Minibinder edits against a BclA C-terminal domain-containing protein

The target was a BclA C-terminal domain-containing protein from Eubacteriales, possibly a single domain of it. The site lay mostly on its β-strands, a surface rich in aromatic and other nonpolar side chains. All structures and outcomes here were computed, and none was tested experimentally.

Target sequence: MLAAASFFAFERRFENGKPVPLVTGMEDETGQIQLMGETAILLEPGRYAVWYTLSAVLEEAGYLQVTPSQQGSPLLAYGVYGKTADALVTAGGTNFLLLQAEETSVLQLNYNSNVVSRSGAASVMVWKLAEPG

Starting binder, 74 residues: MDFEEFFSEEFYEELEELMEKMLDNISEIAEENPEKGYNLARGVLAIFESFKEFFGGDAFFDDFIERLAELLEE

Co-folded model of the target and the binder:
């Protein structure tokens, strides 16, 4: 049985130093992938593929950085980084990662920027991979 | 972090099911709130296009990308 879920953000203001707030889109019917609160994706033990994209309009020239974390540990190699040269320009990107959860784990997307943002949007797709055969 | 190690026949079967469920979910959300559904479709389209690029333009993703692009034309 497929264990997968999606989460997204629509018209949000992402804030420096805070996790990206999400709502559930496609619910995981197996219950292994759940959103806890607005920011914490709870993963039962297993191996997971994670895709995500994020964008925001930066009110001034600046940068944004999105960093996935597992149990609070940043996964910097799988981040998104964007810079803008003018006001009211969209920054963002898309990335992928594979996670191993040895125990129930919390996945979050962490946002950093040096400027105020608007019109923040994000999509996260998570699915549990089958054991190698 | 080599994705090729995970891409068995079973992986592609599950990914196809996932993509179909994602399209259904986007359609449901768009019926309730077109702007929200449009935003979600745009995000998922970006994810699938990036994934396709990572795999060297694999045609496996083409049907799903086209279906998302058609939804966004509205």
């Amino acid at each position: 049985m497929l264990a997968a879920a999606s989460f997204f953000a629509f018209e949000r203001r992402f804030e420096n130093g805070k996790p990206v707030p999400l709502v559930t889109g496609m619910e995981d019917e197996t219950g292994q992938i759940q959103l806890m609160g607005e920011t914490a994706i709870l993963l039962e033990p297993g191996r997971y593929a994670v895709w995500y994209t994020l964008s925001a309009v930066l009110e001034e020239a600046g940068y944004l950085q999105v960093t996935p974390s597992q149990q609070g540990s940043p996964l910097l190699a799988y981040g998104v980084y964007g810079k803008t040269a003018d006001a009211l320009v969209t920054a963002g990107g898309t990335n992928f990662l594979l996670l191993q959860a040895e125990e129930t784990s919390v996945l979050q997307l962490n946002y950093n920027s040096n400027v105020v943002s608007r019109s923040g949007a994000a999509s996260v797709m998570v699915w549990k991979l089958a054991e190698p055969g | 972090m080599d994705f090729e190690e995970f891409f068995s026949e079973e992986f592609y079967e599950e990914l196809e099911e996932l993509m179909e469920k994602m399209l259904d979910n986007i359609s449901e959300i768009a019926e309730e709130n077109p702007e929200k559904g449009y935003n979600l479709a745009r995000g998922v389209l970006a994810i699938f296009e990036s994934f396709k690029e990572f795999f060297g333009g694999d045609a496996f993703f083409d049907d799903f990308i086209e279906r998302l692009a058609e939804l966004l034309e509205e």

The binder began with its N-terminal loop and first two helices against a surface running from target Phe8 and Phe10, past Met125 and Trp51, to Trp127 and Leu98. Each trial edited the binder and was compared with the parent, the best design up to that point.

Trial 1, F6L+I47V, was predicted to be very harmful. In the parent, loop residue Phe6 lay against target Arg47, while Ile47 in helix 2 touched target Trp51, Tyr52, Thr53, Ser123 and Met125. Both side chains shrank, possibly loosening the packing, and the variant could not be placed reliably on the target.

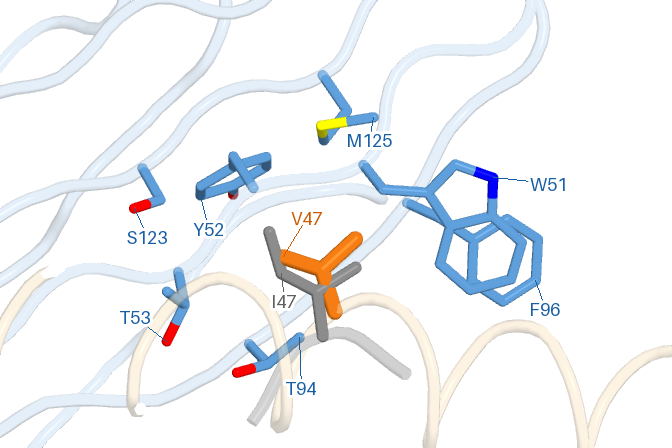
I47V beside target Trp51, Thr53 and Met125, with the old side chain gray, the new one orange and target residues blue. These views use one predicted model apiece and draw its polar contacts as dashes; only those that persist from model to model count as bonds in the text.

In trial 2, F3W+K36N was predicted to be severely harmful. Loop residue Phe3 had rested on target Leu98, and Lys36 in helix 2 on target Phe8 and Phe10. Asparagine lacks the long carbon chain that lysine can lay across rings, and tryptophan needs extra room. Either could explain the uncertain binding pose.

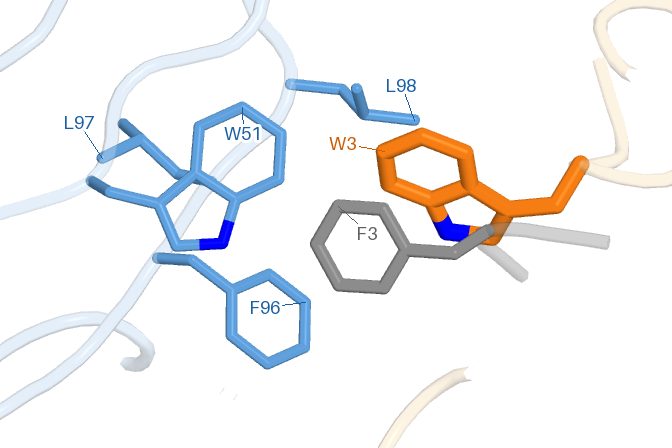
F3W with target Phe96, Leu97 and Leu98.

E14L+L18E+N39F, in trial 3, was predicted to be very harmful. In helix 1, Glu14 had touched target Leu2, and Leu18 had covered target Leu2, Met26, Met125 and Trp127. Asn39 in helix 2 had hydrogen-bonded to the backbone of target Ala9, which a phenyl ring cannot do. No dependable pose emerged, perhaps also because Glu18 brought charge to a greasy patch.

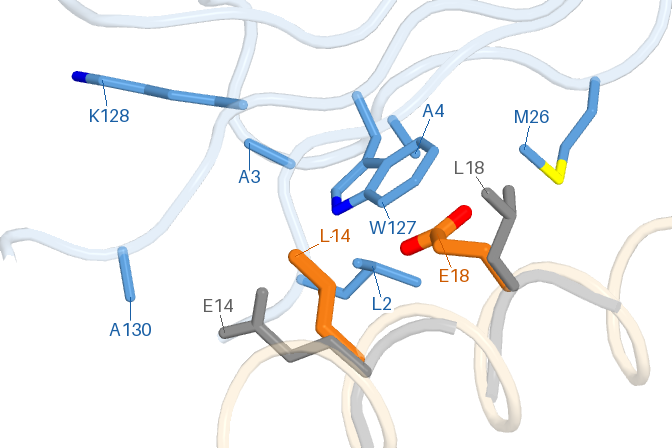
L18E and E14L laid onto the parent's pose, near target Leu2, Met26 and Trp127.

Trial 4 combined K21L+K36R+S50D and was predicted to be strongly harmful. Lys21 in helix 1 had lain on target Leu2 and Met26, Lys36 on target Phe8 and Phe10, and Ser50 in helix 2 on target Thr94. Partly burying an aspartate may have been costly, but the pose was too doubtful to show this.

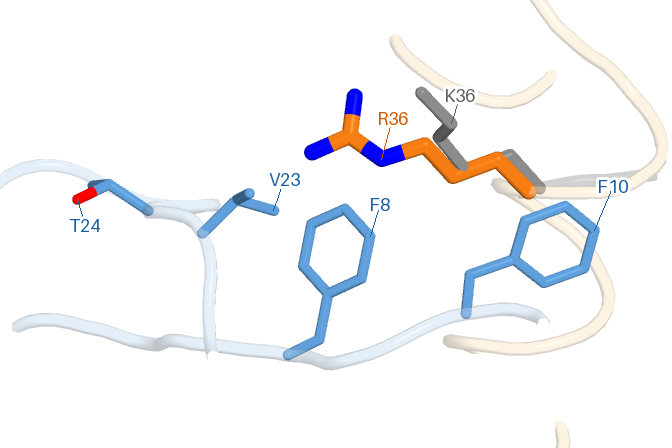
K36R laid onto the parent's pose, near target Phe8 and Phe10.

For trial 5, F11L+S50T, the prediction was again very harmful. Phe11 in helix 1 had contacted target Trp127 and Leu129. Threonine added a β-branch, which helices accommodate less readily, at the position facing target Thr94. With no trustworthy complex, the cause stayed open.

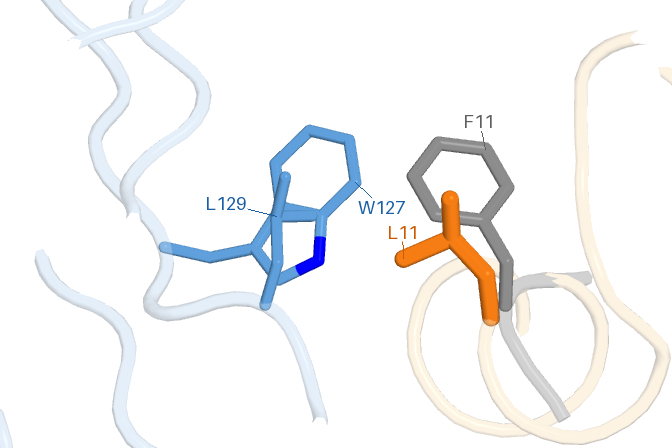
F11L laid onto the parent's pose, near target Trp127 and Leu129.

F6Y+I47L was predicted to be severely harmful in trial 6. Tyrosine added a hydroxyl to the ring beside target Arg47, and leucine moved the branch point of the side chain between target Trp51 and Met125. Even these conservative edits left the pose unresolved, suggesting that shape mattered or that the parent's fit was fragile.

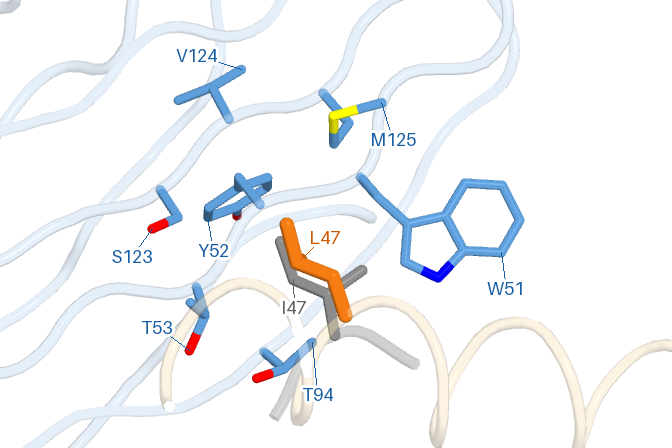
I47L with target Trp51, Thr53, Ser123 and Met125.

Trial 7, E14V+L40V+V44A, was predicted to be very harmful. The edits removed the acid beside target Leu2 and shortened two helix 2 residues: Leu40, which sat on target Phe8, and Val44, which grazed target Ser123 and Met125. Thinner packing might explain why no convincing arrangement appeared.

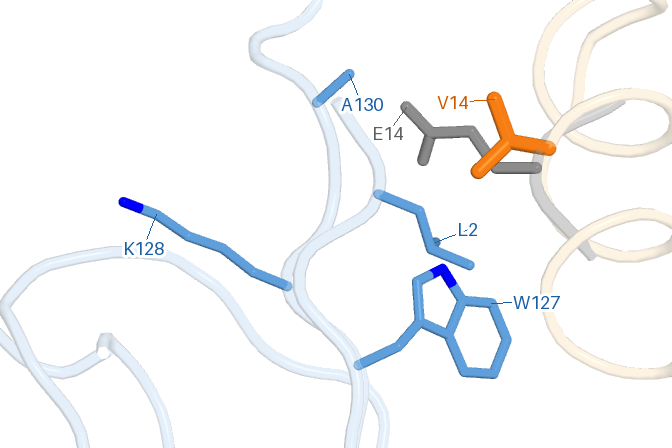
E14V laid onto the parent's pose, near target Leu2 and Trp127.

In trial 8, I47D+F51H was predicted to be strongly harmful. Ile47 had sat amid the target's strands, and Phe51, a turn further along helix 2, had met target Trp51 and Phe96. Both positions became more polar, probably a poor match for that surface, and the binder's placement became unreliable.

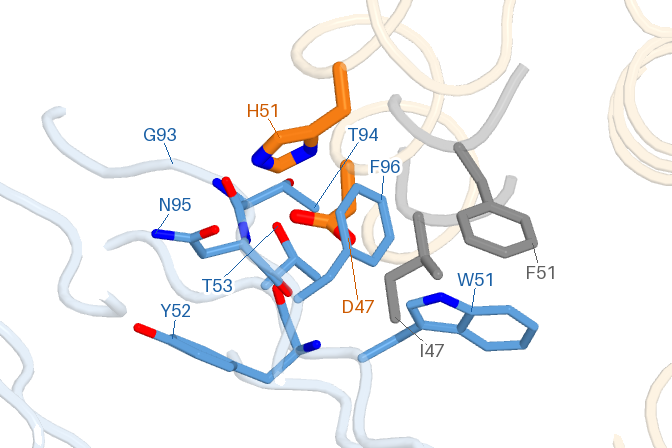
I47D and F51H laid onto the parent's pose, near target Trp51, Thr53 and Phe96.

K36R+F51Y, trial 9, was predicted to be very harmful as well. Arginine kept the positive charge over target Phe8 and Phe10 but had a broader tip, while tyrosine added a hydroxyl near target Trp51 and Phe96. No credible pose was available to separate their effects.

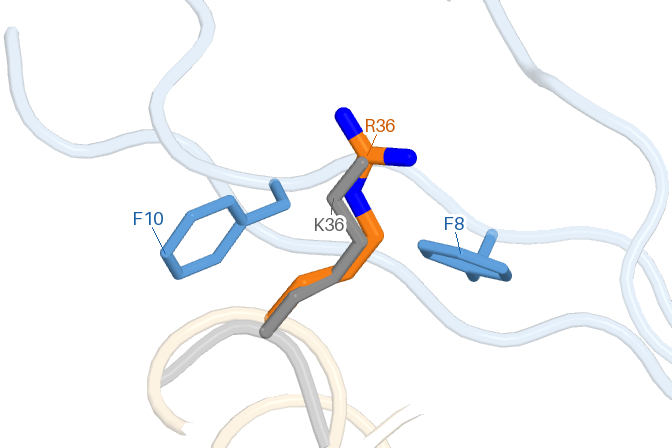
K36R laid onto the parent's pose, beside target Phe8 and Phe10.

Trial 10 paired K21M+L40W, which was predicted to be severely harmful. Methionine removed the charge beside target Leu2 and Met26, and tryptophan greatly enlarged the residue on target Phe8. Crowding was a possible cause, although the modelled complex was too uncertain to confirm it.

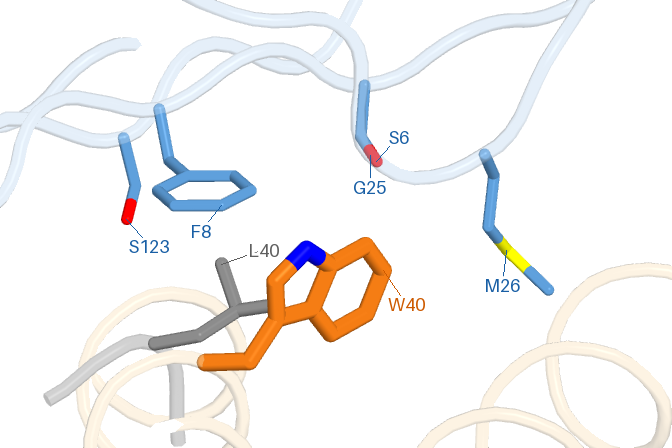
L40W with target Ser6, Phe8 and Met26.

In trial 11, E14D+F51M was predicted to be very helpful, and the variant became the parent. Asp14 kept the contact with target Leu2. Met51 still touched target Trp51 but exchanged target Phe96 for Trp127, so a flexible nonpolar chain may have fitted between the tryptophans better than a ring. Elsewhere, binder Ser50 gained a hydrogen bond to target Trp51, Lys21 a salt bridge to target Glu29, and Met1 a contact with target Leu97. Neither edit was tested alone.

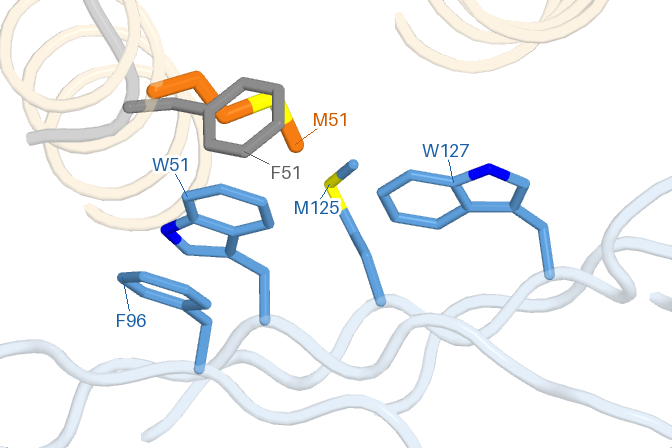
F51M with target Trp51, Phe96, Met125 and Trp127.

Trial 12, M22Q+N25L+E35A, was predicted to be helpful and was carried forward as the new parent. In helix 1, Met22 had packed against target Ser6, Met26 and Met125; Gln22 kept the Met125 contact and hydrogen-bonded to Ser6. Leu25 still touched target Gly25 but gave up asparagine's bond to its backbone. In helix 2, Ala35 only brushed target Phe10 but removed a negative charge close to target Glu11. The new bond and reduced repulsion may have outweighed the losses, which included binder Lys21's salt bridge.

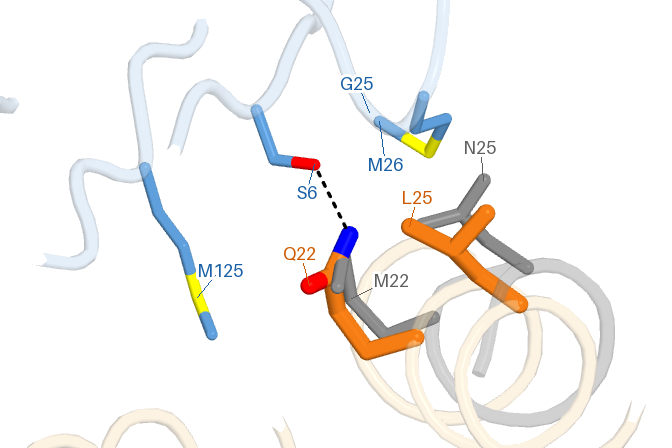
M22Q and N25L with target Ser6, Gly25, Met26 and Met125.

F11D+M19L, in trial 13, was predicted to be harmless, with no real gain, so the parent stayed. Asp11 lost the ring's contact with target Trp127, kept target Leu129 and hydrogen-bonded to the backbone of target Ala130. Binder Phe7 took up contact with target Trp127, perhaps compensating, while binder Glu5 lost its salt bridge to target Arg47. Position 19 had no lasting target contact either way.

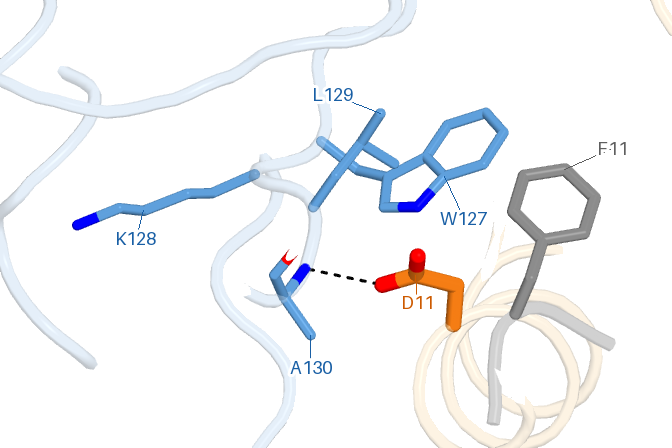
F11D with target Trp127, Leu129 and Ala130.

Trial 14, L18M+S27H+L68V, was predicted to be neutral and was not kept. Met18 retained leucine's contacts with target Met26 and Trp127 and also reached target Ala4 and Met125. Positions 27 and 68 stayed off the interface. The broader contact brought no net benefit, though the patch apparently accepted either nonpolar side chain.

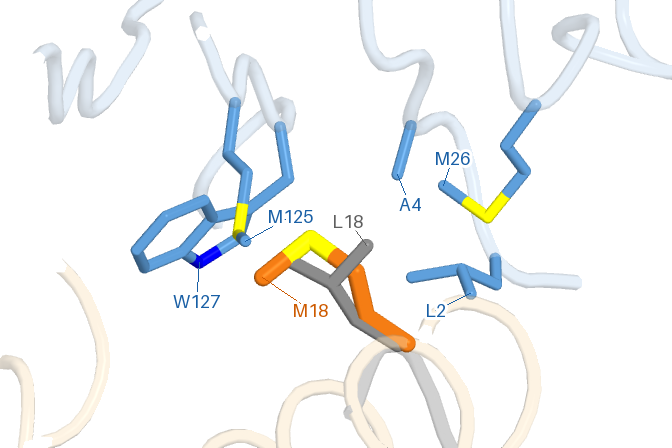
L18M with target Ala4, Met26, Met125 and Trp127.

In trial 15, G43N+S50F was predicted to be harmful. In helix 2, Asn43 pressed on target Thr53 and Ser123, which glycine had only skimmed. Phe50 spread over target Trp51, Thr94, Asn95 and Phe96 but lost serine's hydrogen bond. Binder Ala46 lost contact with target Thr53, and Met51 with target Trp127, suggesting that the added bulk displaced the helix.

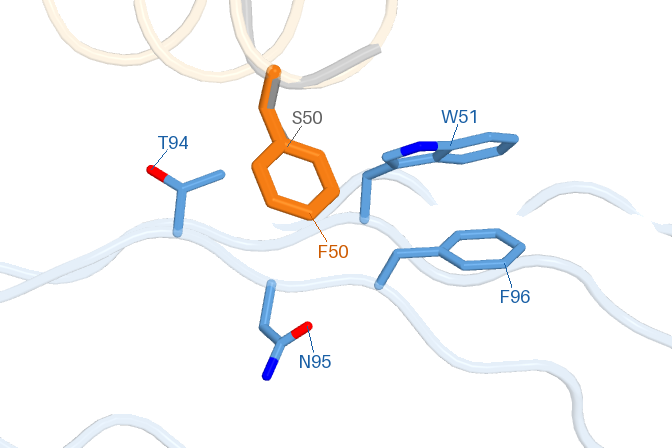
S50F with target Trp51, Thr94, Asn95 and Phe96.

F3M+V44I was predicted to be harmful in trial 16. The parent's Phe3 lay on target Phe96 and Leu98, whereas Met3 held no stable contact. Ile44 touched target Met125 just as valine had. Losing the loop's aromatic anchor seemed the likelier cause, though it was not isolated.

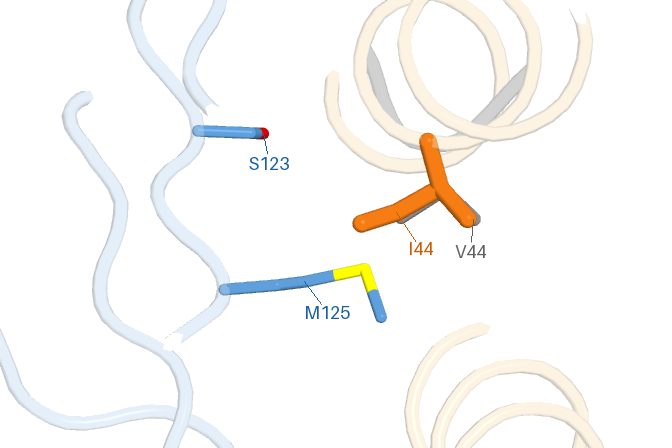
V44I with target Ser123 and Met125.

Trial 17, F11D+E70D, was predicted to be harmless but no improvement. Asp11 again traded target Trp127 for a backbone hydrogen bond to target Ala130, and binder Phe7 again filled in, touching target Ala49, Leu98 and Trp127. Position 70, in helix 3, remained away from the target. In this parent, the Phe11 ring therefore appeared dispensable.

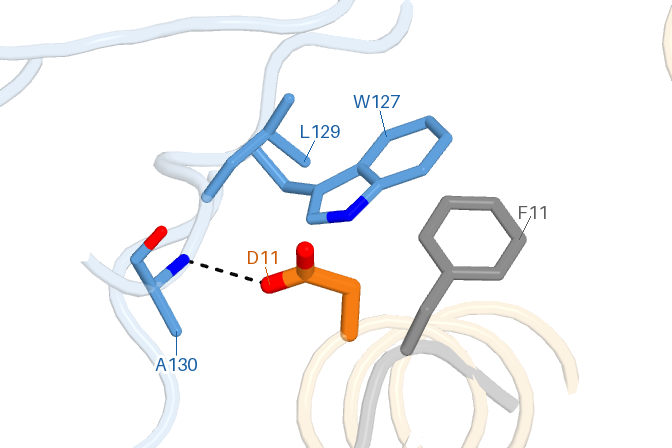
F11D beside target Trp127, Leu129 and Ala130.

The best design came from trial 12 and carried E14D+M22Q+N25L+E35A+F51M. It was predicted to be far better than the start, with a confidently modelled interface.

Final binder: MDFEEFFSEEFYEDLEELMEKQLDLISEIAEENPAKGYNLARGVLAIFESMKEFFGGDAFFDDFIERLAELLEE

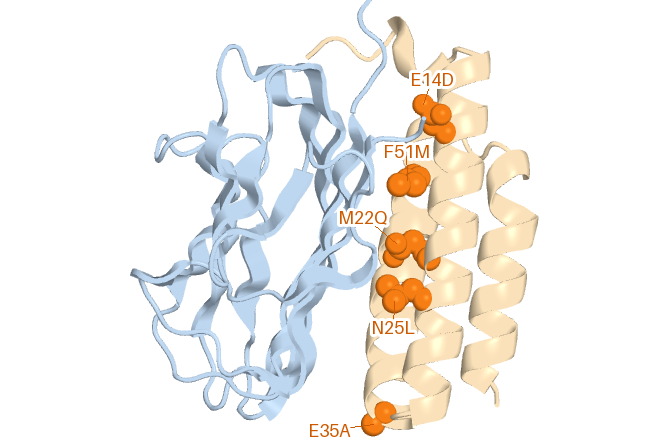
The final complex, with the target pale blue, the binder pale orange and side chains that differ from the start as orange spheres.

Overall, the predictions favored closely fitted nonpolar packing across the target's strands, although every trial combined edits and so left individual preferences tentative. Helix 2 carried much of the interface: binder Ile47 against target Trp51 and Met125, flexible Met51 between target Trp51 and Trp127, Phe54 on target Phe96, and Lys36 and Leu40 over target Phe8. Binder position 18 suited leucine or methionine, and an aromatic Phe3 held the loop against target Phe96 and Leu98. Polar residues were favored where they had partners, as with binder Gln22 at target Ser6 and the small Ser50 at target Trp51. The best design also had a short acid at position 14 and no negative charge at position 35, near target Glu11.

The predictions argued against charge at binder positions 18 and 47, polar rings at 51 and extra bulk at 43 and 50. Every variant that altered binder Lys36, Leu40, Ile47 or Ser50 fared worse, even with conservative replacements. Position 11 was more forgiving when a neighboring ring covered target Trp127, and added contacts alone did not ensure a better predicted interface.